Target, a polymerase beta nucleotidyltransferase domain-containing protein from Bacteroidales: MYGLTDNELEKLCNLFRKHEEIEQAVLYGSRAKGNFKPFSDIDITLMGDRLTYNTLSSLSDEIDDLLLPYSVDLSIYGKLKNADLLEHIHRMGIPIFSRPSN

Starting minibinder: GLQEFLREFARIIAEYLGIEEEEVLRAQQKRLARLMRLAKRRGTSAAPLFAQYALNVARAEGPPLSPEEERELKRRASRLVAEEEAAAQ

In silico complex, binder last:
Amino acid sequence: MYGLTDNELEKLCNLFRKHEEIEQAVLYGSRAKGNFKPFSDIDITLMGDRLTYNTLSSLSDEIDDLLLPYSVDLSIYGKLKNADLLEHIHRMGIPIFSRPSN
Amino acid sequence: GLQEFLREFARIIAEYLGIEEEEVLRAQQKRLARLMRLAKRRGTSAAPLFAQYALNVARAEGPPLSPEEERELKRRASRLVAEEEAAAQ
């Protein structure tokens, strides 16, 4: 799915779940559009009011331990400024993790 | 040095995928640098990390490998890393 095995996706979601400040993770880029190439990055933007760059750093280290054959590019949605990128995420983004609202 | 090591590692992967080593290097250079940092954080040899990583890439992007081919890929990757580590001492 999106060029990831179900096991790989579950491992990513387990890491997202461990960080309470992550409310949602959205896949975008070529994997969300379905036109990815071999070695395409996995582009994921994170949503949540309490996200920090320390969250990204810790999560990146944990993802490194998974030894995925692809690079995972993480960003904080609320800090993105590029209008074209924001439009793409809104139109083509795929939520891959959502924390229960309660 | 480091650049020659990364190119040689990319060449091993490229052979199993049937593509150009420059494509592997371009696509994987940041990931490989992160693997080197991971080994340093753990205080361990990078050889097993790169060997497993090479296998993961081949499984994801290449044609199916026999168990013997998988073992050979891991041995080649592990040896290259061990040789680089020894040369750095």

The site combines an acidic helix face (target D61, D64 and D65) with loops that expose hydrophobic side chains (target P38, F39, L67 and P69). The binder's second helix meets the acidic face with R34, R41 and R42. Its third helix lies along target L67 and P69, and residues from across the binder gather around target F39.

All structures and binding effects here, however believable, are computed rather than measured. Each variant is made from, and compared with, the best design so far, which I call the reference.

With R to M at position 42, in helix 2, the design ranks lower. Binder R42 forms a salt bridge with target D65, which neutral methionine cannot do. That loss is a likely cause, although the variant's pose is too uncertain to inspect.

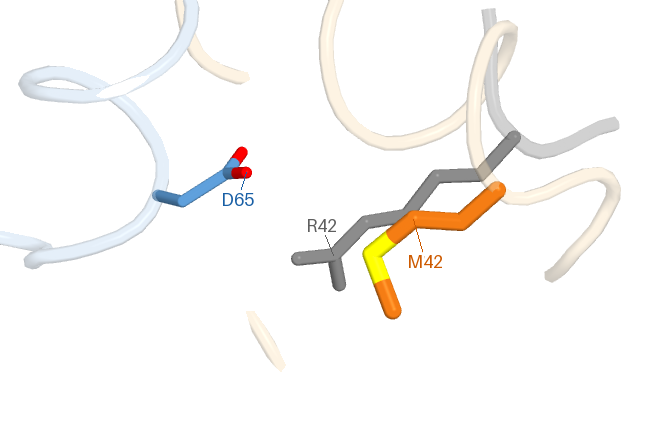
R to M at position 42 beside target D65, with the old side chain gray, the new one orange and target residues blue. Throughout, dashed lines are the polar contacts of just the one model drawn; a bond that most other predictions lack is treated as absent in the text.

Substituting R to Y at position 34, in the same helix, makes the modelled interaction weaker. The arginine lies against target D64 and pairs with its charge. The tyrosine variant cannot be placed reliably, but an uncharged ring is presumably a poor replacement opposite a carboxylate.

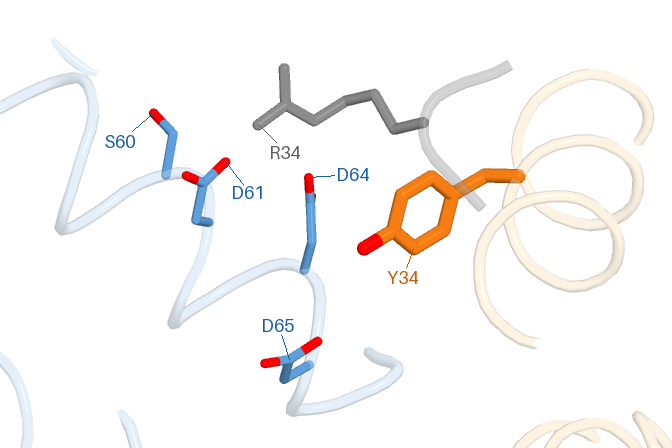
R to Y at position 34, with target S60, D61, D64 and D65.

R to Y at position 31, a turn earlier in helix 2, is inferior by the score. Binder R31 only grazes target L68, Y70 and S71, so there is little obvious contact to lose. A rigid ring may fit badly here, but without a dependable pose that is a guess.

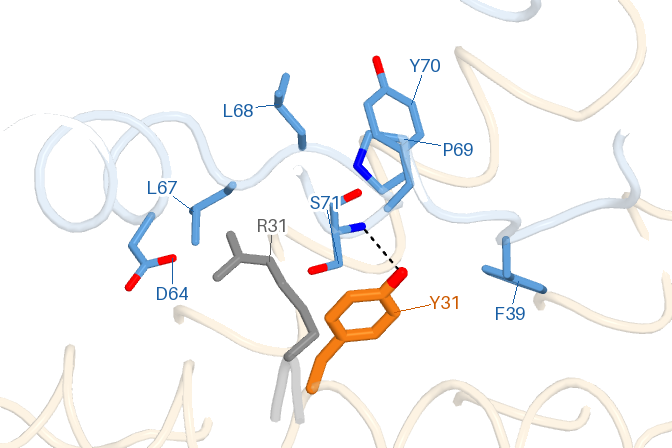
R to Y at position 31, with target F39, D64 and L67 through S71.

The variant with R to T at position 31 is less likely to bind, by the model. Its placement is also uncertain. Threonine is short and branches close to the backbone, so it may fail to reach the target loop while also suiting the helix poorly.

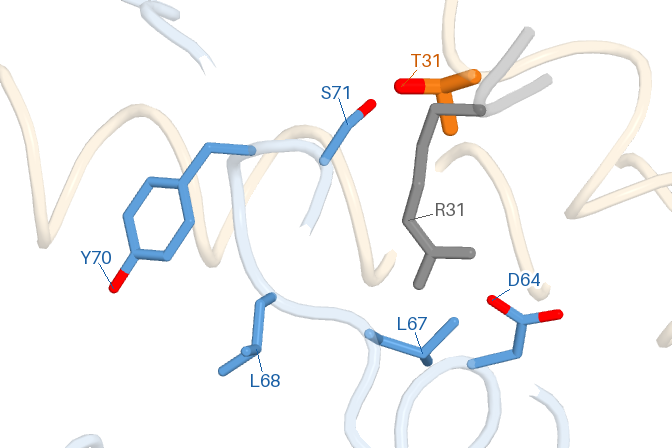
R to T at position 31, with target D64, L67, L68, Y70 and S71.

I to K at position 19, in the loop after helix 1, leaves the ranking about level, and the reference keeps isoleucine. Either side chain rests on target F39, which suggests that lysine's hydrocarbon stem can stand in for isoleucine there.

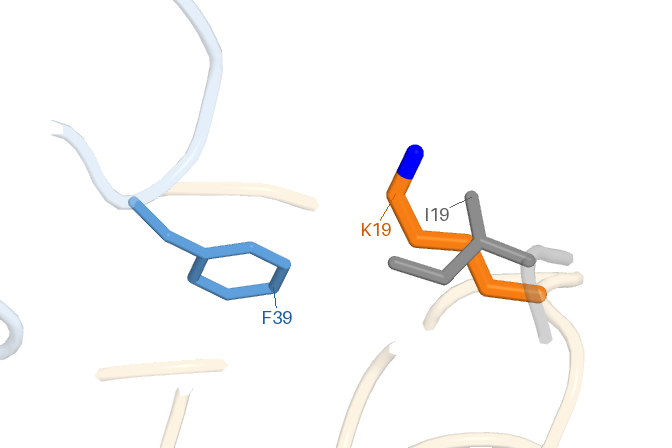
I to K at position 19, next to target F39.

With A to K at position 60, in helix 3, the modelled interaction gets stronger, and this variant becomes the reference. Alanine touches only target P69. Lysine keeps that contact, lies against target Y70 and hydrogen bonds to it, and reaches target E8 for a salt bridge. A long nonpolar stem with a charged tip seems well matched to rings with an acid beyond them.

Packing shifts elsewhere too. Binder I13 meets target F39, binder L17 moves from F39 to P38, and binder L35 meets target L67. Binder L38 and R41 stop packing against target D65 and D61, respectively.

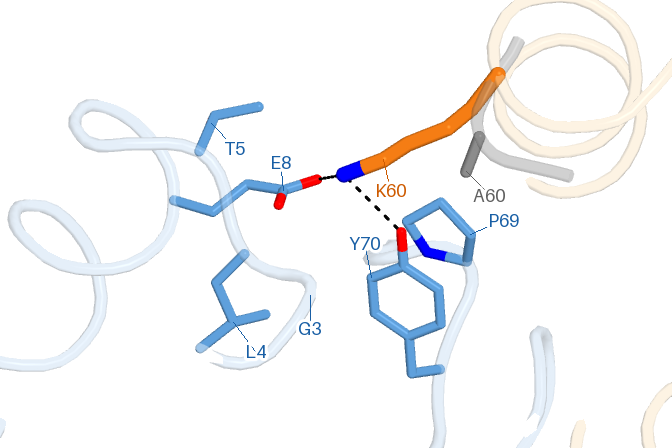
A to K at position 60, with target G3, L4, T5, E8, P69 and Y70.

R to E at position 7, in helix 1, ranks lower. Neither residue touches the target consistently, so contacts do not explain this. The charge reversal could affect the binder's own fold or its attraction to an acidic site.

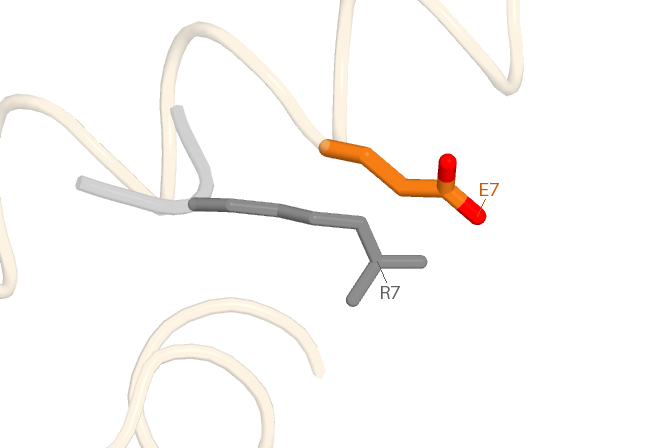
R to E at position 7, with the old binder laid onto the new pose and no target residue near enough to draw.

After T to I at position 44, in the loop between helices 2 and 3, the design is far less likely to bind, by the model. The threonine has no lasting target contact, and the variant has no trustworthy pose. Perhaps the turn needs a small polar residue to position the helices, but the contacts cannot tell us.

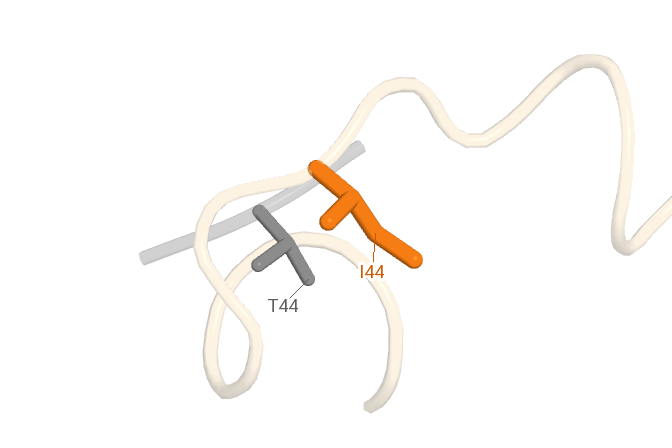
T to I at position 44, with no target residue within drawing range.

L to I at position 35, in helix 2, makes the modelled interaction much weaker. Both isomers touch target L67, but the surrounding interface changes. Binder K30 loses a salt bridge to target D41, binder I13 leaves target F39, and binder L17 slips from P38 back to F39. Binder Q28 and L38 gain packing against target F39 and D65, respectively. Moving the branch closer to the backbone may alter how the whole helix sits.

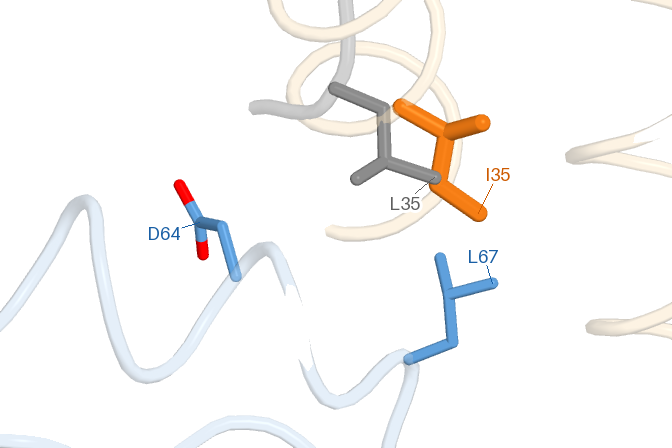
L to I at position 35, with target D64 and L67.

The substitution E to D at position 23, early in helix 2, is inferior by the score. Glutamate brushes target K37 and P38, whereas the shorter aspartate keeps no regular contact. Less reach toward the lysine, or aspartate's lower helix propensity, could account for it.

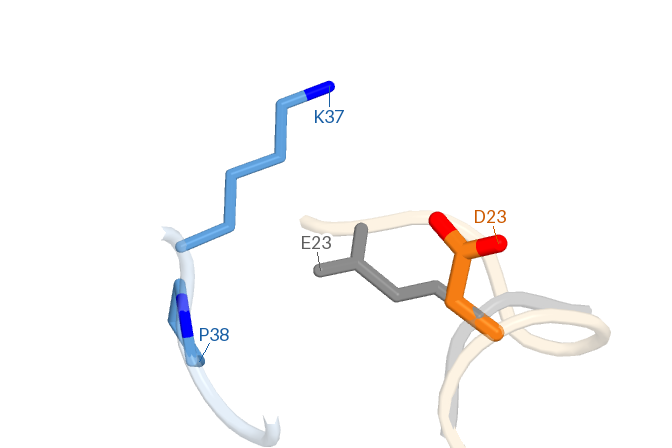
E to D at position 23, with target K37 and P38.

E to F at position 61, in helix 3, ranks higher and joins K60 in the reference. The glutamate rests only on target F39, while phenylalanine contacts P38, F39, P69 and Y70. Binder R31 also gains packing against target L67. This patch of prolines and aromatics probably prefers a nonpolar ring to a carboxylate, which is costly to take out of water.

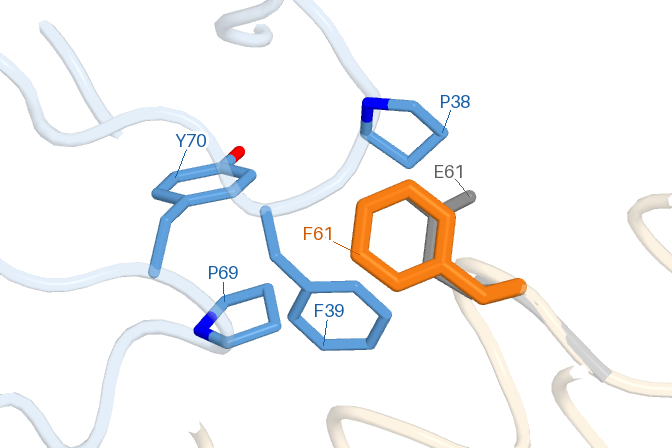
E to F at position 61, with target P38, F39, P69 and Y70.

Going from F to W at position 61 weakens the modelled interaction. Tryptophan touches the same target residues, but binder V57 loses target F39 while binder Y53 gains target L68. The larger ring may displace its neighbours without covering anything new itself.

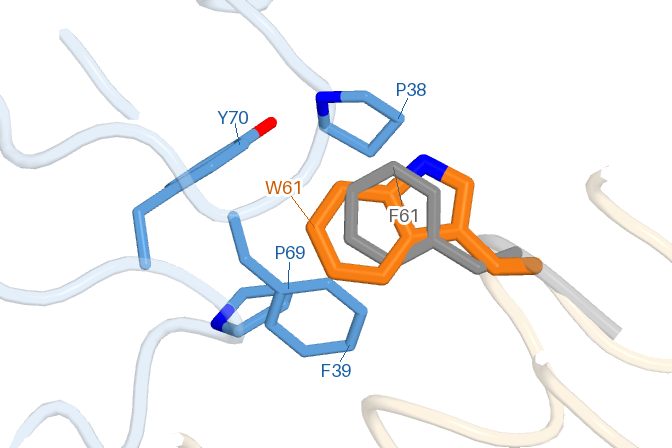
F to W at position 61, among target P38, F39, P69 and Y70.

E to D at position 22, near the start of helix 2, is roughly a tie and is not carried forward. Neither acid engages the target steadily. Binder Y53 picks up target L68 here too, with no evident benefit.

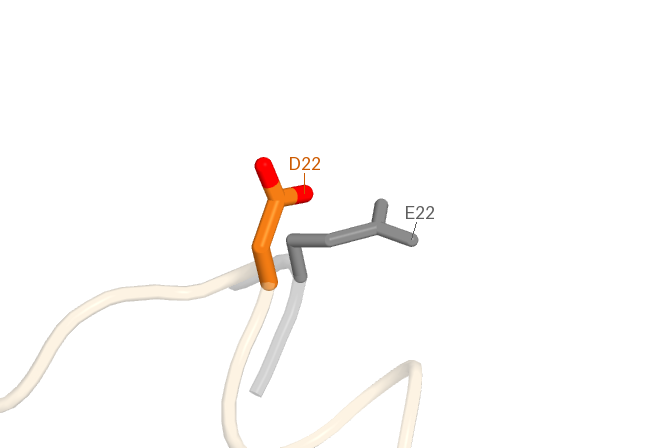
E to D at position 22, with no target residue close enough to show.

A variant with N to T at position 56, in helix 3, is less likely to bind, by the model. Asparagine hydrogen bonds to the backbone of target L67. Threonine instead leans on target P69, and binder R31 loses its packing against L67. The added nonpolar contact apparently does not repay the loss of a well-placed amide.

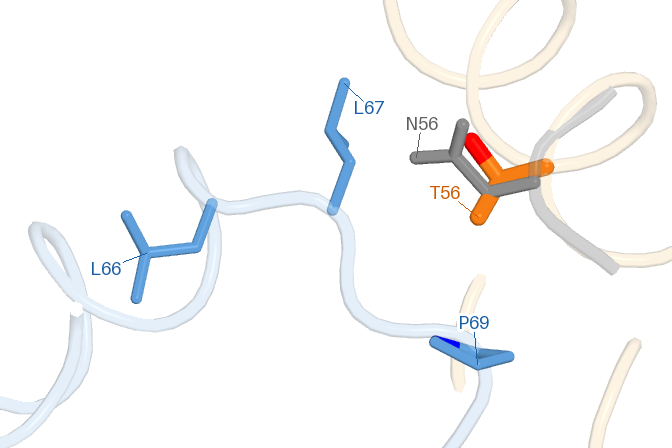
N to T at position 56, with target L66, L67 and P69.

R to Y at position 31, now in the presence of K60 and F61, ranks lower. In this reference the arginine lies against target L67 and hydrogen bonds to the backbone of L68. Tyrosine does the same, adding a bond to the backbone of target D64 and packing against target Y70. However, binder K60 loses its own packing against Y70, so the ring may be competing with a more useful contact.

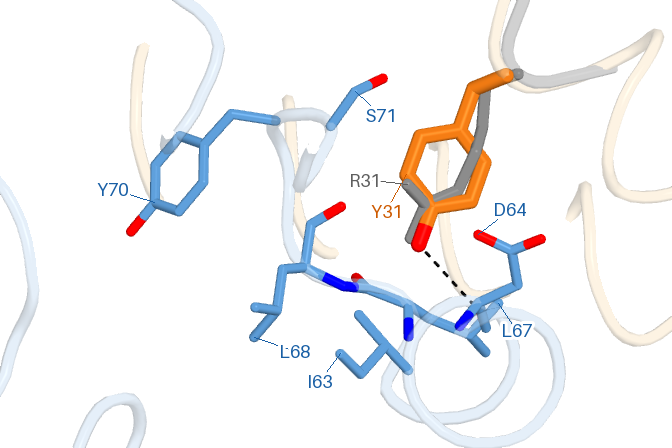
R to Y at position 31, with target I63, D64, L67, L68, Y70 and S71.

By the score, F to R at position 61 is far inferior. Arginine still touches target P38 and F39 and bonds to the P38 backbone, but it gives up P69 and Y70 and brings its charge close to the target's R31. Repulsion and lost ring packing probably outweigh the new hydrogen bonding, which includes a link from the binder's own R31 to the backbone of target Y70.

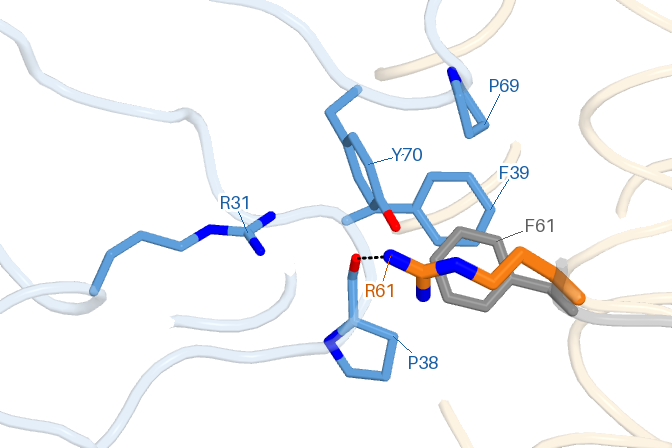
F to R at position 61, with target R31, P38, F39, P69 and Y70.

With R to H at position 42, the modelled interaction gets much weaker. Histidine is shorter and mostly neutral, and no stable contact replaces the salt bridge to target D65. Binder R31 also stops packing against target L67, while binder Y53 gains target L68. Together with the methionine result, this points to a need for a long, positive side chain.

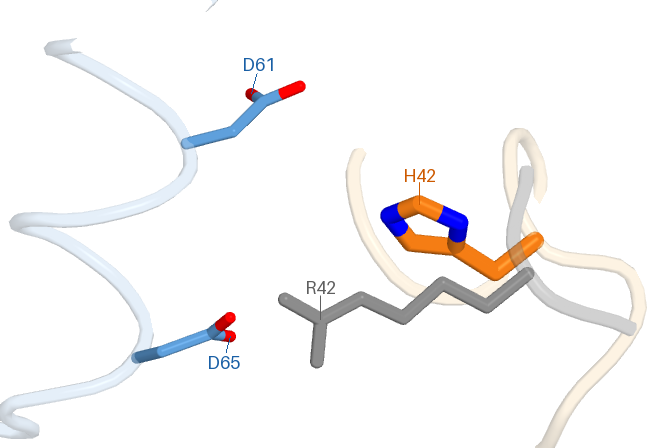
R to H at position 42, with target D61 and D65.

R to Q at position 31 makes the design more likely to bind, by the model, and it becomes the reference. Glutamine trades arginine's contacts with target L67 and L68 for a hydrogen bond to target S71. Next door, binder K30 gains packing against S71 and a salt bridge to target D73, and binder I19 meets target P38. A flexible, helix-friendly amide may let these neighbours settle in a way that bulky tyrosine and short threonine do not.

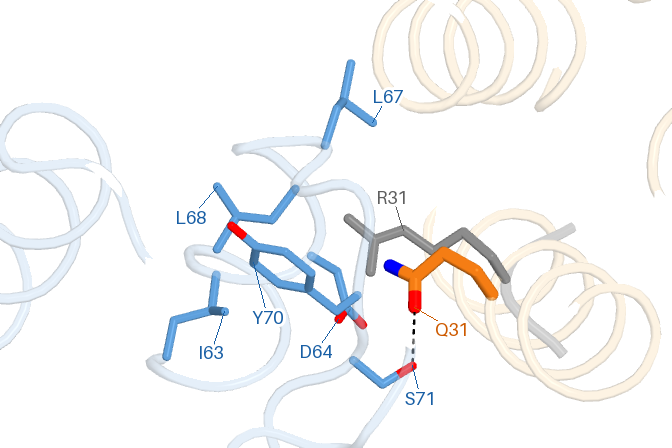
R to Q at position 31, with target I63, D64, L67, L68, Y70 and S71.

K to M at position 30, in helix 2, ranks lower. Lysine pairs with target D41 and D73 and rests on S71, whereas methionine holds no contact. Binder Q31 also loses its bond to target S71, and binder R34 loses its bond to target S60 and its salt bridge to D64, though binder Y53 gains target L67. Since the side chains are similar in shape, the charge probably supports this polar network.

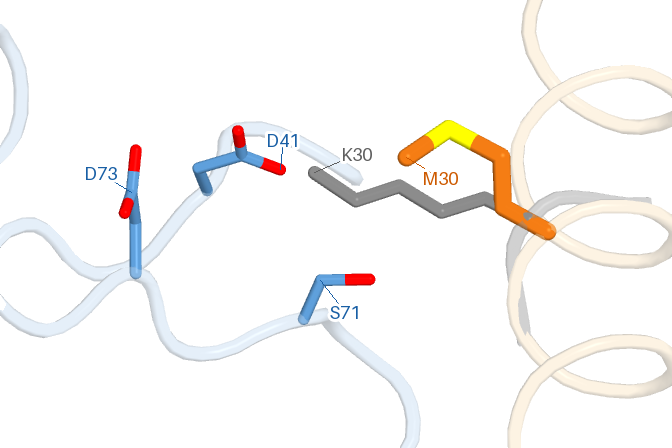
K to M at position 30, with target D41, S71 and D73.

The best design overall carries R to Q at position 31, A to K at position 60 and E to F at position 61. It ranks far higher than the start, and its interface is predicted with confidence.

Final sequence: GLQEFLREFARIIAEYLGIEEEEVLRAQQKQLARLMRLAKRRGTSAAPLFAQYALNVARKFGPPLSPEEERELKRRASRLVAEEEAAAQ

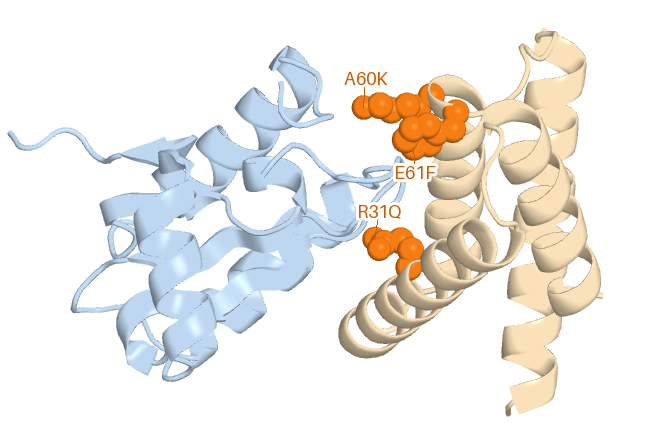
The whole final complex, with the target pale blue, the binder pale orange and the side chains that differ from the start as orange spheres.

Against the acidic part of this target, the predictions favor long, positive side chains on helix 2: binder K30 facing target D41 and D73, R34 facing D64 and D73, and R42 facing D65. Binder R41 pairs with target D61, though no variant tests it. Within that row, glutamine is preferred at position 31, bonding to target S71, and leucine at 35, against target D64 and L67.

Over the hydrophobic loops, they favor phenylalanine at binder position 61, lysine at 60 reaching past target Y70 to E8, and asparagine at 56 for the target L67 backbone. Binder I13, I19, V24, A27 and V57 supply nonpolar packing around target F39.

The model argues against neutralizing binder positions 30, 34 or 42, placing a larger ring or a charge at 61, using tyrosine at 31, and introducing beta-branched residues at 31, 35 or 56. It also favors keeping binder R7, E23 and T44, where substitutions lower the ranking despite little or no direct contact with the target.